The target is an ArpU family transcriptional regulator from Bacillus: MNQLSFFTYVGEKEIRPFVIEELKKYKVLRVRFQNQQERMEIGADILFPELRKIDAHELKYRQLHRAFEHALDREEQQILEMKYMSATELNDDYIYTVLGMKRGKFYRKRKSGILNFATALEMI

The starting binder is a nanobody, numbered sequentially along its chain: EVQLVESGGGTVQPGGSLRLSCEVSGTTEEVKFMGWDRQAPGKQRELVATISSDGTPNYADSVKGRFAISRDKDKNTVYLEMNNLKPEDTAVYYCDVIITKNGIFERLPSWGQGTQVTVSS

Modelled complex:
């Protein structure tokens, strides 16, 4: 049960830390999913089926992936990937400059991306 | 090991032109963004221009219309054509690179000494 399901009103600032946590999980699960796909392509899972762990992690990945890919537009995706899912910490001004965005648009899109991702995951 | 080699700097008069280049070697990862930072003495380092793996360029407002960035994917090389140079463009220019592995972005550390651009009368 998501602890935030009891709020009658939740602003972006209040939900943001929880969304960031989910994006960090999604980052890790992307790597896990790609490793799994590589093993299936070479038949490794067929030879050693008892080593396959696809239950809770695969379900969580699919939920996060669906929310990320289908509830967010391309600009929202790029912002969240660079800000919260990168291996190196990137400053906001660096990100919006690299993406060719004006500062105001960057923050509006970050906010909408966070809210849309949270909504798709039923966090609000 | 990954290496960034900047070149093409020099001294020119105001209104002059220079072409910078940076070659990235020692990586097999996808180079997602390439670009240029600059740092004038006593000032903070600033992003000047970037180009994505699909060829889309982006520029700082201070250089739009004067600078053109391009890349050669086959050589992992980025170029910066600098035209109508002004004294405020005087700085050391550094190569700026972001790679991606498995959808995870990583900005490479600045290892080079950069290339000096001086615009003076």

All structures and binding changes here are computed predictions, not laboratory measurements.

## Candidate 1

In the binder, CDR2 residue Asn58 hydrogen-bonds to target Val98's backbone, and CDR3 residue Phe105 rests against target Glu81 and Met82. Should Asn58Ala with Phe105Leu bind worse than the starting design?

Prediction: No, it should bind better, and both substitutions are kept. Ala58 loses the hydrogen bond, while Leu105 retains a backbone bond to target Ala87 and adds contact with Ser86. Either change could be responsible.

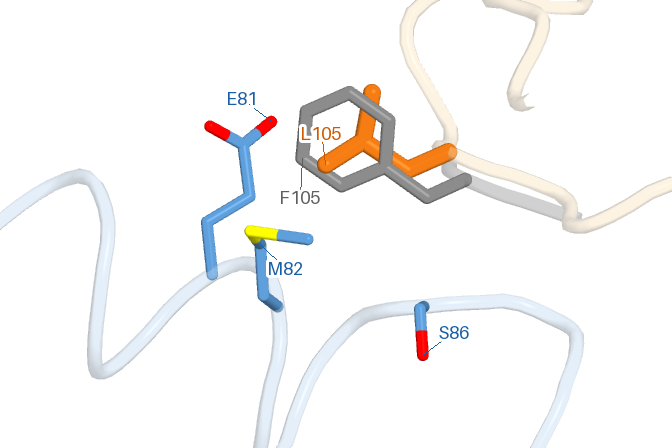
Phe105Leu beside target Glu81, Met82 and Ser86, with the old side chain gray, the new one orange and target residues blue. Throughout, dashed lines are the polar contacts of just the one model drawn; the description keeps to bonds found in a majority of the models.

## Candidate 2

The binder's Arg107, in CDR3, lies against target Leu90 and Tyr94 and makes a backbone hydrogen bond to Thr88. How would Arg107Leu change engagement?

Prediction: It weakens engagement greatly, leaving no reliable pose. Arginine's reach or polar tip probably matters here.

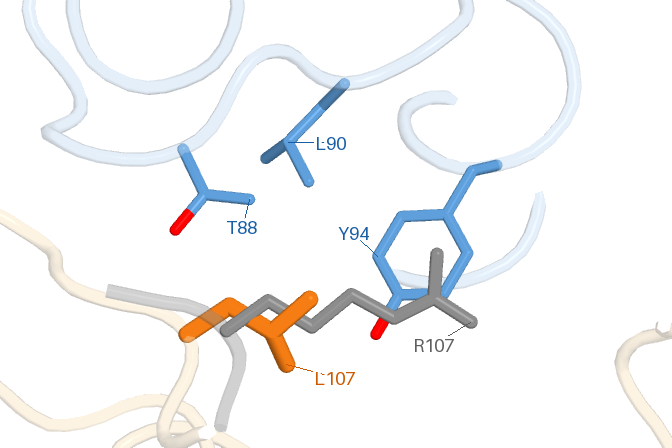
Arg107Leu beside target Thr88, Leu90 and Tyr94.

## Candidate 3

CDR1 residue Phe33 touches target Val98 and Leu99. Is the binder worse after Phe33Tyr than the best design so far?

Prediction: No, it binds better, and Tyr33 is kept. The ring still meets target Val98, and binder Lys64 now approaches the like-charged target Lys102. These contacts do not explain the gain.

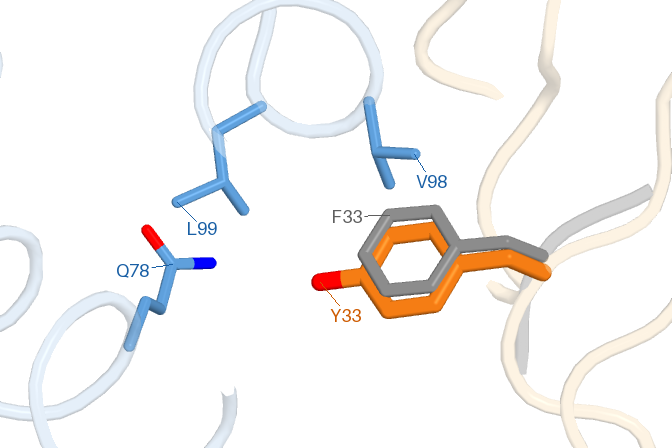
Phe33Tyr beside target Gln78, Val98 and Leu99.

## Candidate 4

CDR3 residues Ile98 and Arg107 both touch target Tyr94, the arginine now also hydrogen-bonding to it. Should Ile98Leu with Arg107Leu bind worse than the best design so far?

Prediction: Yes, far worse. Leu98 shifts to target Leu90, Leu107 lacks the bond to Tyr94, and binder Leu47 and Thr50 lose contact with target Val98. A looser hold around Tyr94 may be the cause.

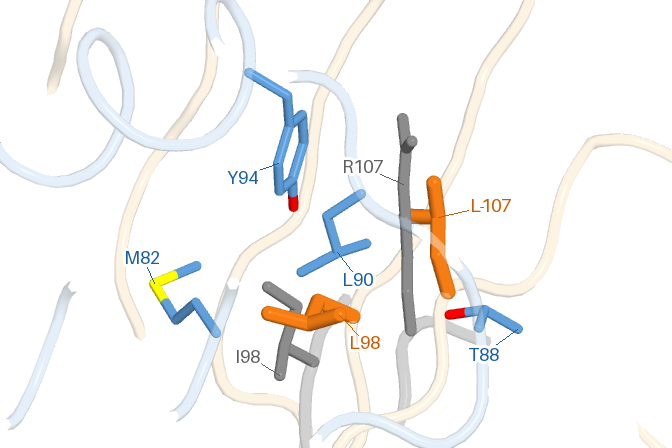
Ile98Leu and Arg107Leu beside target Met82, Thr88, Leu90 and Tyr94.

## Candidate 5

In CDR3, Ile104 touches target Lys27, Val31, Ser86 and Ala87, while Leu105 meets target Glu81, Met82 and Ser86. How would Ile104Val with Leu105Phe change engagement?

Prediction: It weakens engagement sharply, and the binder's placement is uncertain. The starting design accommodates Phe105, which casts suspicion on the shorter Val104, though it is not tested alone.

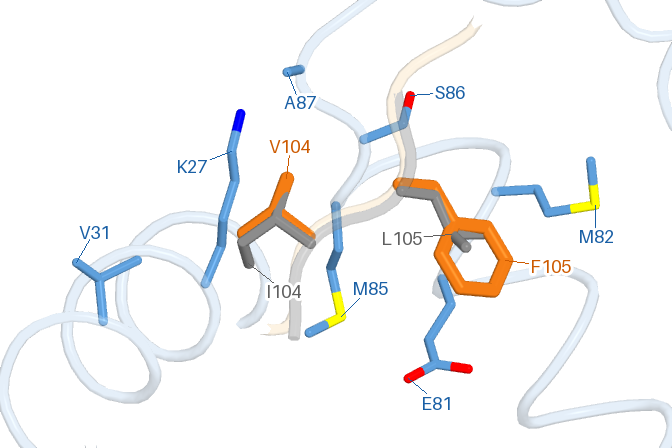
Ile104Val and Leu105Phe beside target Lys27, Val31, Glu81, Met82, Ser86 and Ala87.

## Candidate 6

Binder Ile98 sits against target Tyr94. Is the binder worse after Ile98Leu alone?

Prediction: Yes, it binds worse. Leu98 only grazes target Met82, Leu90 and Tyr94, and binder Leu47 and Thr50 again lose target Val98. The two side chains are equal in size, so the position of the branch seems to matter.

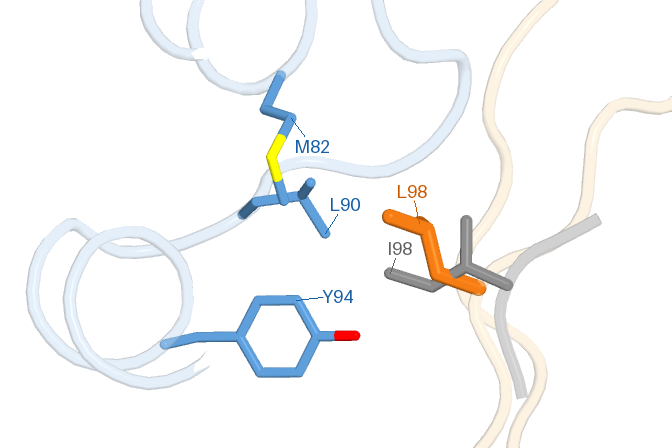
Ile98Leu beside target Met82, Leu90 and Tyr94.

## Candidate 7

Binder Ala58 skims the target from Thr97 to Gly100, and Arg107 holds target Thr88, Leu90 and Tyr94. Should Ala58Asn with Arg107Leu bind worse than the best design so far?

Prediction: Yes, far worse, with no dependable pose. Losing Arg107 could suffice, as in candidate 2, so the part played by Asn58 is unclear.

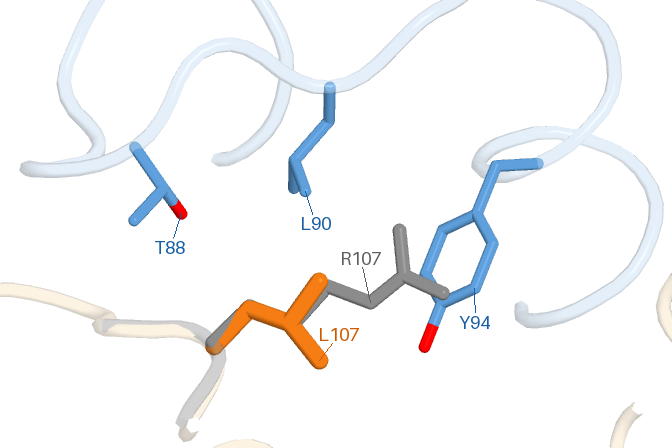
Arg107Leu with target Thr88, Leu90 and Tyr94.

## Candidate 8

In CDR3, Thr100 has no consistent target contact, and Asn102 only brushes target Val31 and Gln34. How would Thr100Arg with Asn102Arg change engagement?

Prediction: It strengthens engagement, and both substitutions are kept. Arg100 forms a salt bridge with target Glu81, despite lying near the positive Arg30. Arg102 forms one with target Glu38 and hydrogen-bonds to Asn35, while binder Tyr33 gains contact with target Met82. The long, positive side chains probably help by reaching acidic groups on the target's helices, though their contributions cannot be separated.

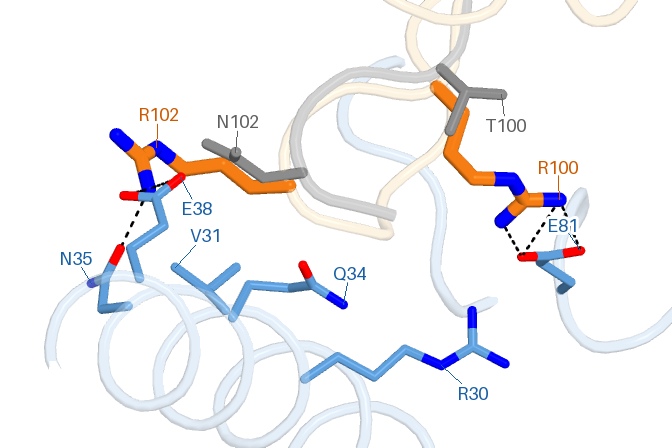
Thr100Arg and Asn102Arg beside target Arg30, Asn35, Glu38 and Glu81.

## Candidate 9

Binder Arg107 still contacts target Thr88, Leu90 and Tyr94. With the new arginines in place, is the binder worse after Arg107Leu?

Prediction: Yes, it binds far worse and cannot be placed reliably. The added salt bridges apparently do not compensate for losing Arg107.

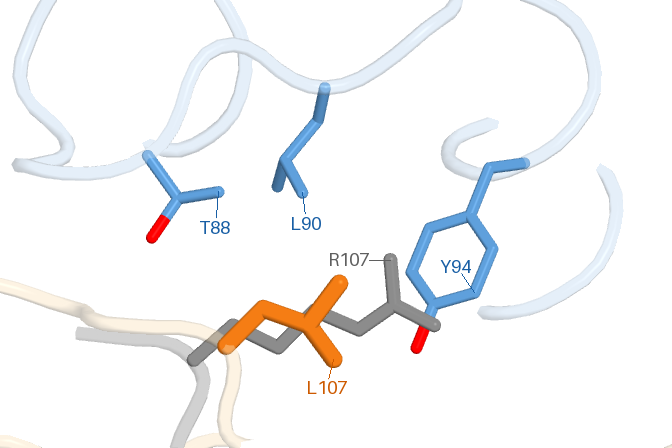
Arg107Leu near target Thr88, Leu90 and Tyr94.

## Candidate 10

Binder Ala58 lightly touches target Val98 and its neighbours, while Arg107 bonds to target Thr88 and Tyr94. Should Ala58Asn with Arg107Leu bind worse in this arginine-rich design?

Prediction: Yes, far worse, and no trustworthy pose emerges. Restoring Asn58 does not appear to offset the loss of Arg107.

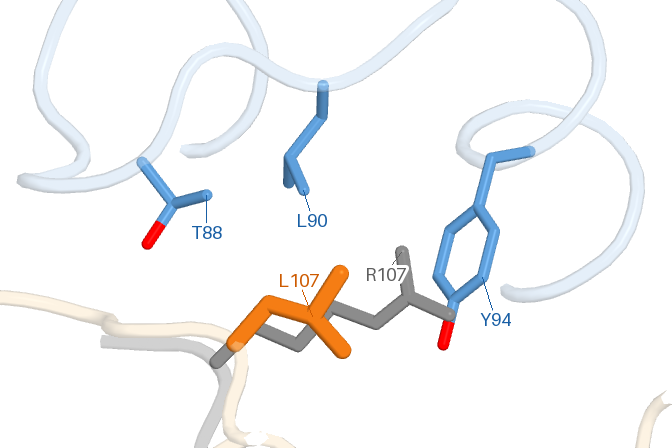
Arg107Leu alongside target Thr88, Leu90 and Tyr94.

## Candidate 11

In CDR3, Asp96 hydrogen-bonds to target Tyr94, and Arg100 pairs with target Glu81. How would Asp96Phe with Arg100Asn change engagement?

Prediction: It weakens engagement greatly, leaving the pose unresolved. Phenylalanine's side chain cannot make that hydrogen bond and asparagine cannot make a salt bridge, so either loss may contribute.

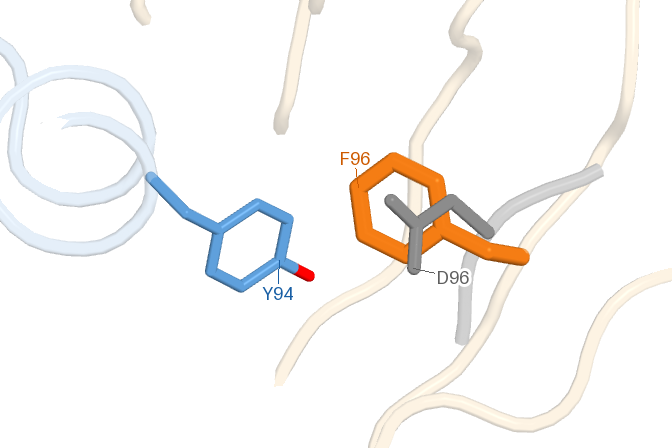
Asp96Phe beside target Tyr94, overlaid on the earlier design's pose.

## Candidate 12

Binder Tyr33 covers target Met82, Val98 and Leu99, while Leu105 meets target Glu81 and Met82. Is the binder worse after Tyr33Met with Leu105Gly?

Prediction: Yes, it binds far worse, with no reliable placement. Glycine removes a side chain and may loosen the loop, while methionine replaces a flat ring. Both could erode packing around target Met82.

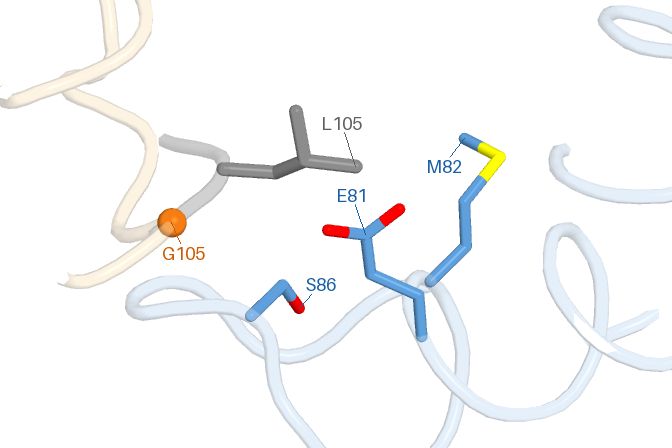
Leu105Gly beside target Glu81, Met82 and Ser86, overlaid on the earlier design's pose.

## Candidate 13

Binder Asp96 bonds to target Tyr94, and Ile104 nestles among target Lys27, Arg30, Val31, Ser86 and Ala87. Should Asp96Glu with Ile104Phe bind worse than the best design so far?

Prediction: Yes, far worse. Glu96 keeps the bond, but Phe104 retains only Lys27 and Ala87. Binder Leu105 gains a backbone bond to target Met85 as Arg107 loses its own to target Thr88. The bulky ring may displace the loop, although the longer Glu96 could also contribute.

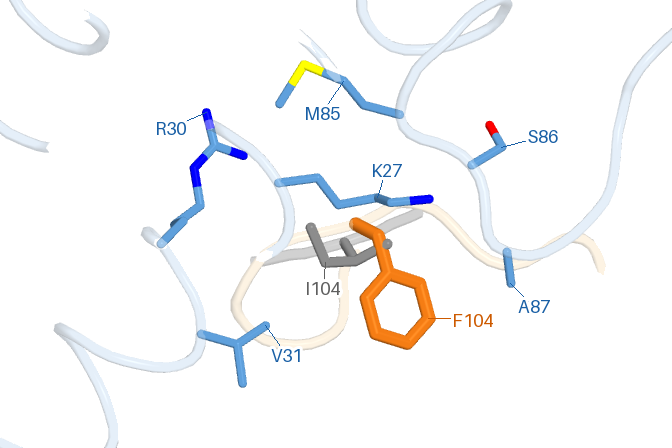
Ile104Phe beside target Lys27, Arg30, Val31, Met85, Ser86 and Ala87.

## Candidate 14

CDR2 residue Thr56 makes no lasting target contact. How would Thr56Ile change engagement?

Prediction: It leaves engagement about the same and is not kept. Ile56 finds no steady partner either, which probably explains the indifference.

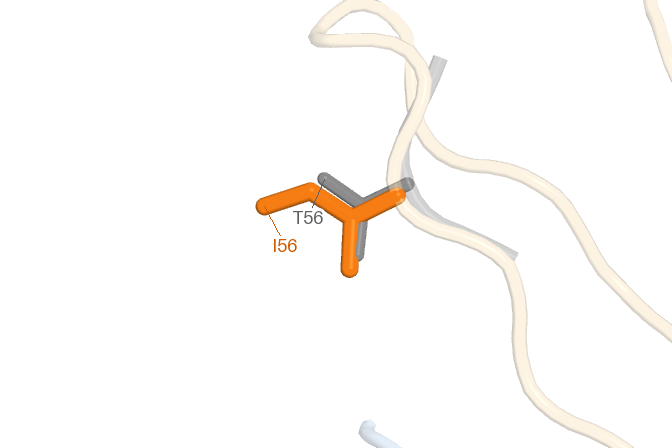
Thr56Ile, with no target residue close enough to draw.

## Candidate 15

Binder Ala58 skims target Val98, and CDR3 residue Gly103 makes a backbone hydrogen bond to target Arg30. Is the binder worse after Ala58Asn with Gly103Thr?

Prediction: Yes, it binds worse. Asn58 regains its bond to Val98's backbone, but Thr103 touches Arg30 without bonding, and binder Ile104 loses contact with that arginine. Glycine may permit a backbone shape that threonine resists, though neither substitution is isolated.

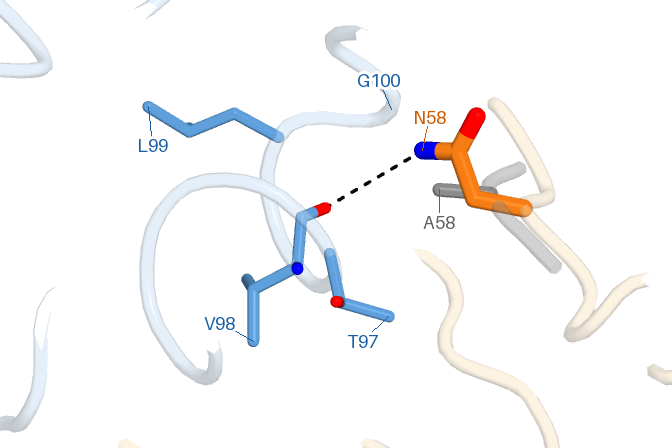
Ala58Asn beside target Thr97, Val98, Leu99 and Gly100.

## Candidate 16

Binder Ile98 still rests on target Tyr94. Should Ile98Leu bind worse now that the binder carries Arg100 and Arg102?

Prediction: Yes, worse. Leu98 moves to target Leu90, binder Tyr33 loses target Met82, and binder Leu47 and Thr50 lose target Val98. Isoleucine's shape seems to help seat the surrounding interface.

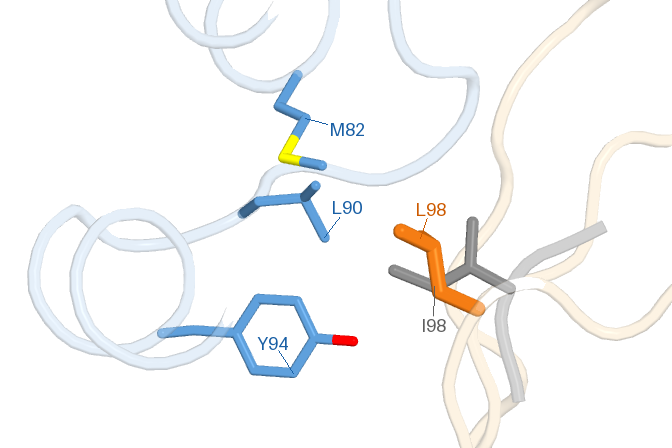
Ile98Leu near target Met82, Leu90 and Tyr94.

## Candidate 17

CDR3 residue Pro109 has no persistent target contact. How would Pro109Leu change engagement?

Prediction: It weakens engagement. Leu109 gains no steady contact, while binder Tyr33, Thr50 and Asp54 lose links to target Met82, Val98 and Arg74, respectively. Proline's rigidity may support the interface indirectly by shaping the loop.

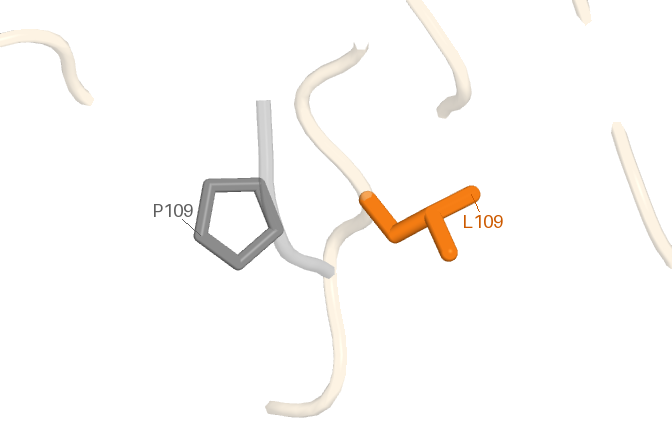
Pro109Leu, with no target residue close enough to draw.

## Candidate 18

Binder Asp96 bonds to target Tyr94, and Arg102 engages target Asn35 and Glu38. Is the binder worse after Asp96Tyr with Arg102Gln?

Prediction: Yes, it binds far worse, without a dependable pose. A ring at position 96 may crowd Tyr94, and neutral glutamine cannot keep the salt bridge; either could matter.

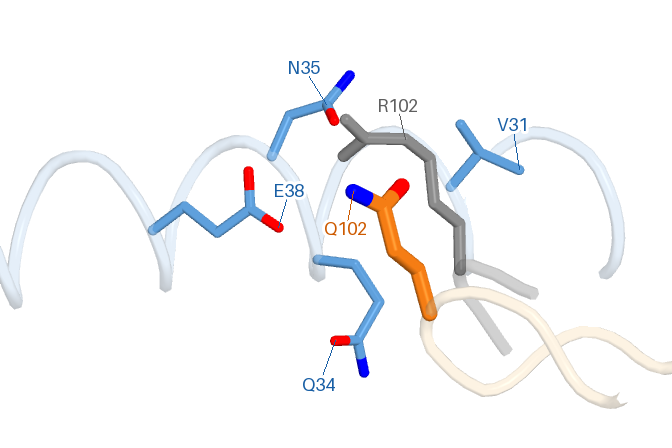
Arg102Gln beside target Val31, Gln34, Asn35 and Glu38, overlaid on the earlier design's pose.

## What this target wants

The best design overall is candidate 8, predicted to bind far better than the start. It carries Phe33Tyr, Asn58Ala, Thr100Arg, Asn102Arg and Phe105Leu: EVQLVESGGGTVQPGGSLRLSCEVSGTTEEVKYMGWDRQAPGKQRELVATISSDGTPAYADSVKGRFAISRDKDKNTVYLEMNNLKPEDTAVYYCDVIIRKRGILERLPSWGQGTQVTVSS

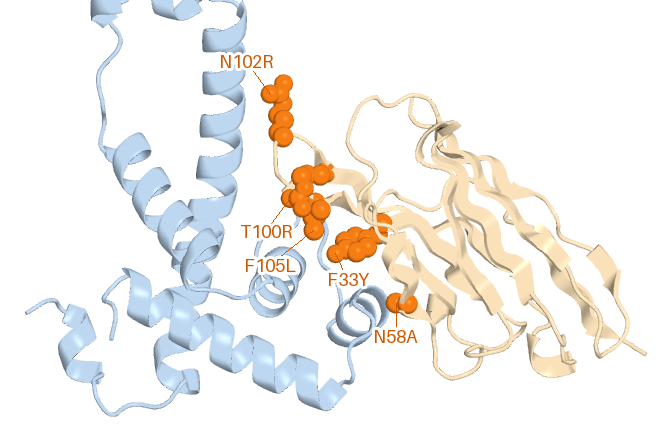
The final complex, with the target pale blue, the binder pale orange and side chains that differ from the start as orange spheres.

The predictions favor surrounding target Tyr94 with a small hydrogen-bond acceptor at binder position 96, isoleucine at 98 and arginine at 107. They favor tyrosine over phenylalanine at 33, where the ring joins binder Leu47 and Thr50 on the hydrophobic patch around target Val98.

On evidence from paired substitutions only, they also favor medium-sized aliphatic side chains at binder positions 104 and 105 beside target Ala87, arginines at 100 and 102 reaching target Glu81 and Glu38, glycine at 103 and alanine at 58.

The clearest changes to avoid are leucine at binder positions 98, 107 or 109, each predicted to weaken binding on its own. Aromatic rings at 96 or 104, valine at 104 and glycine at 105 are also suspect, though each appears only alongside another substitution.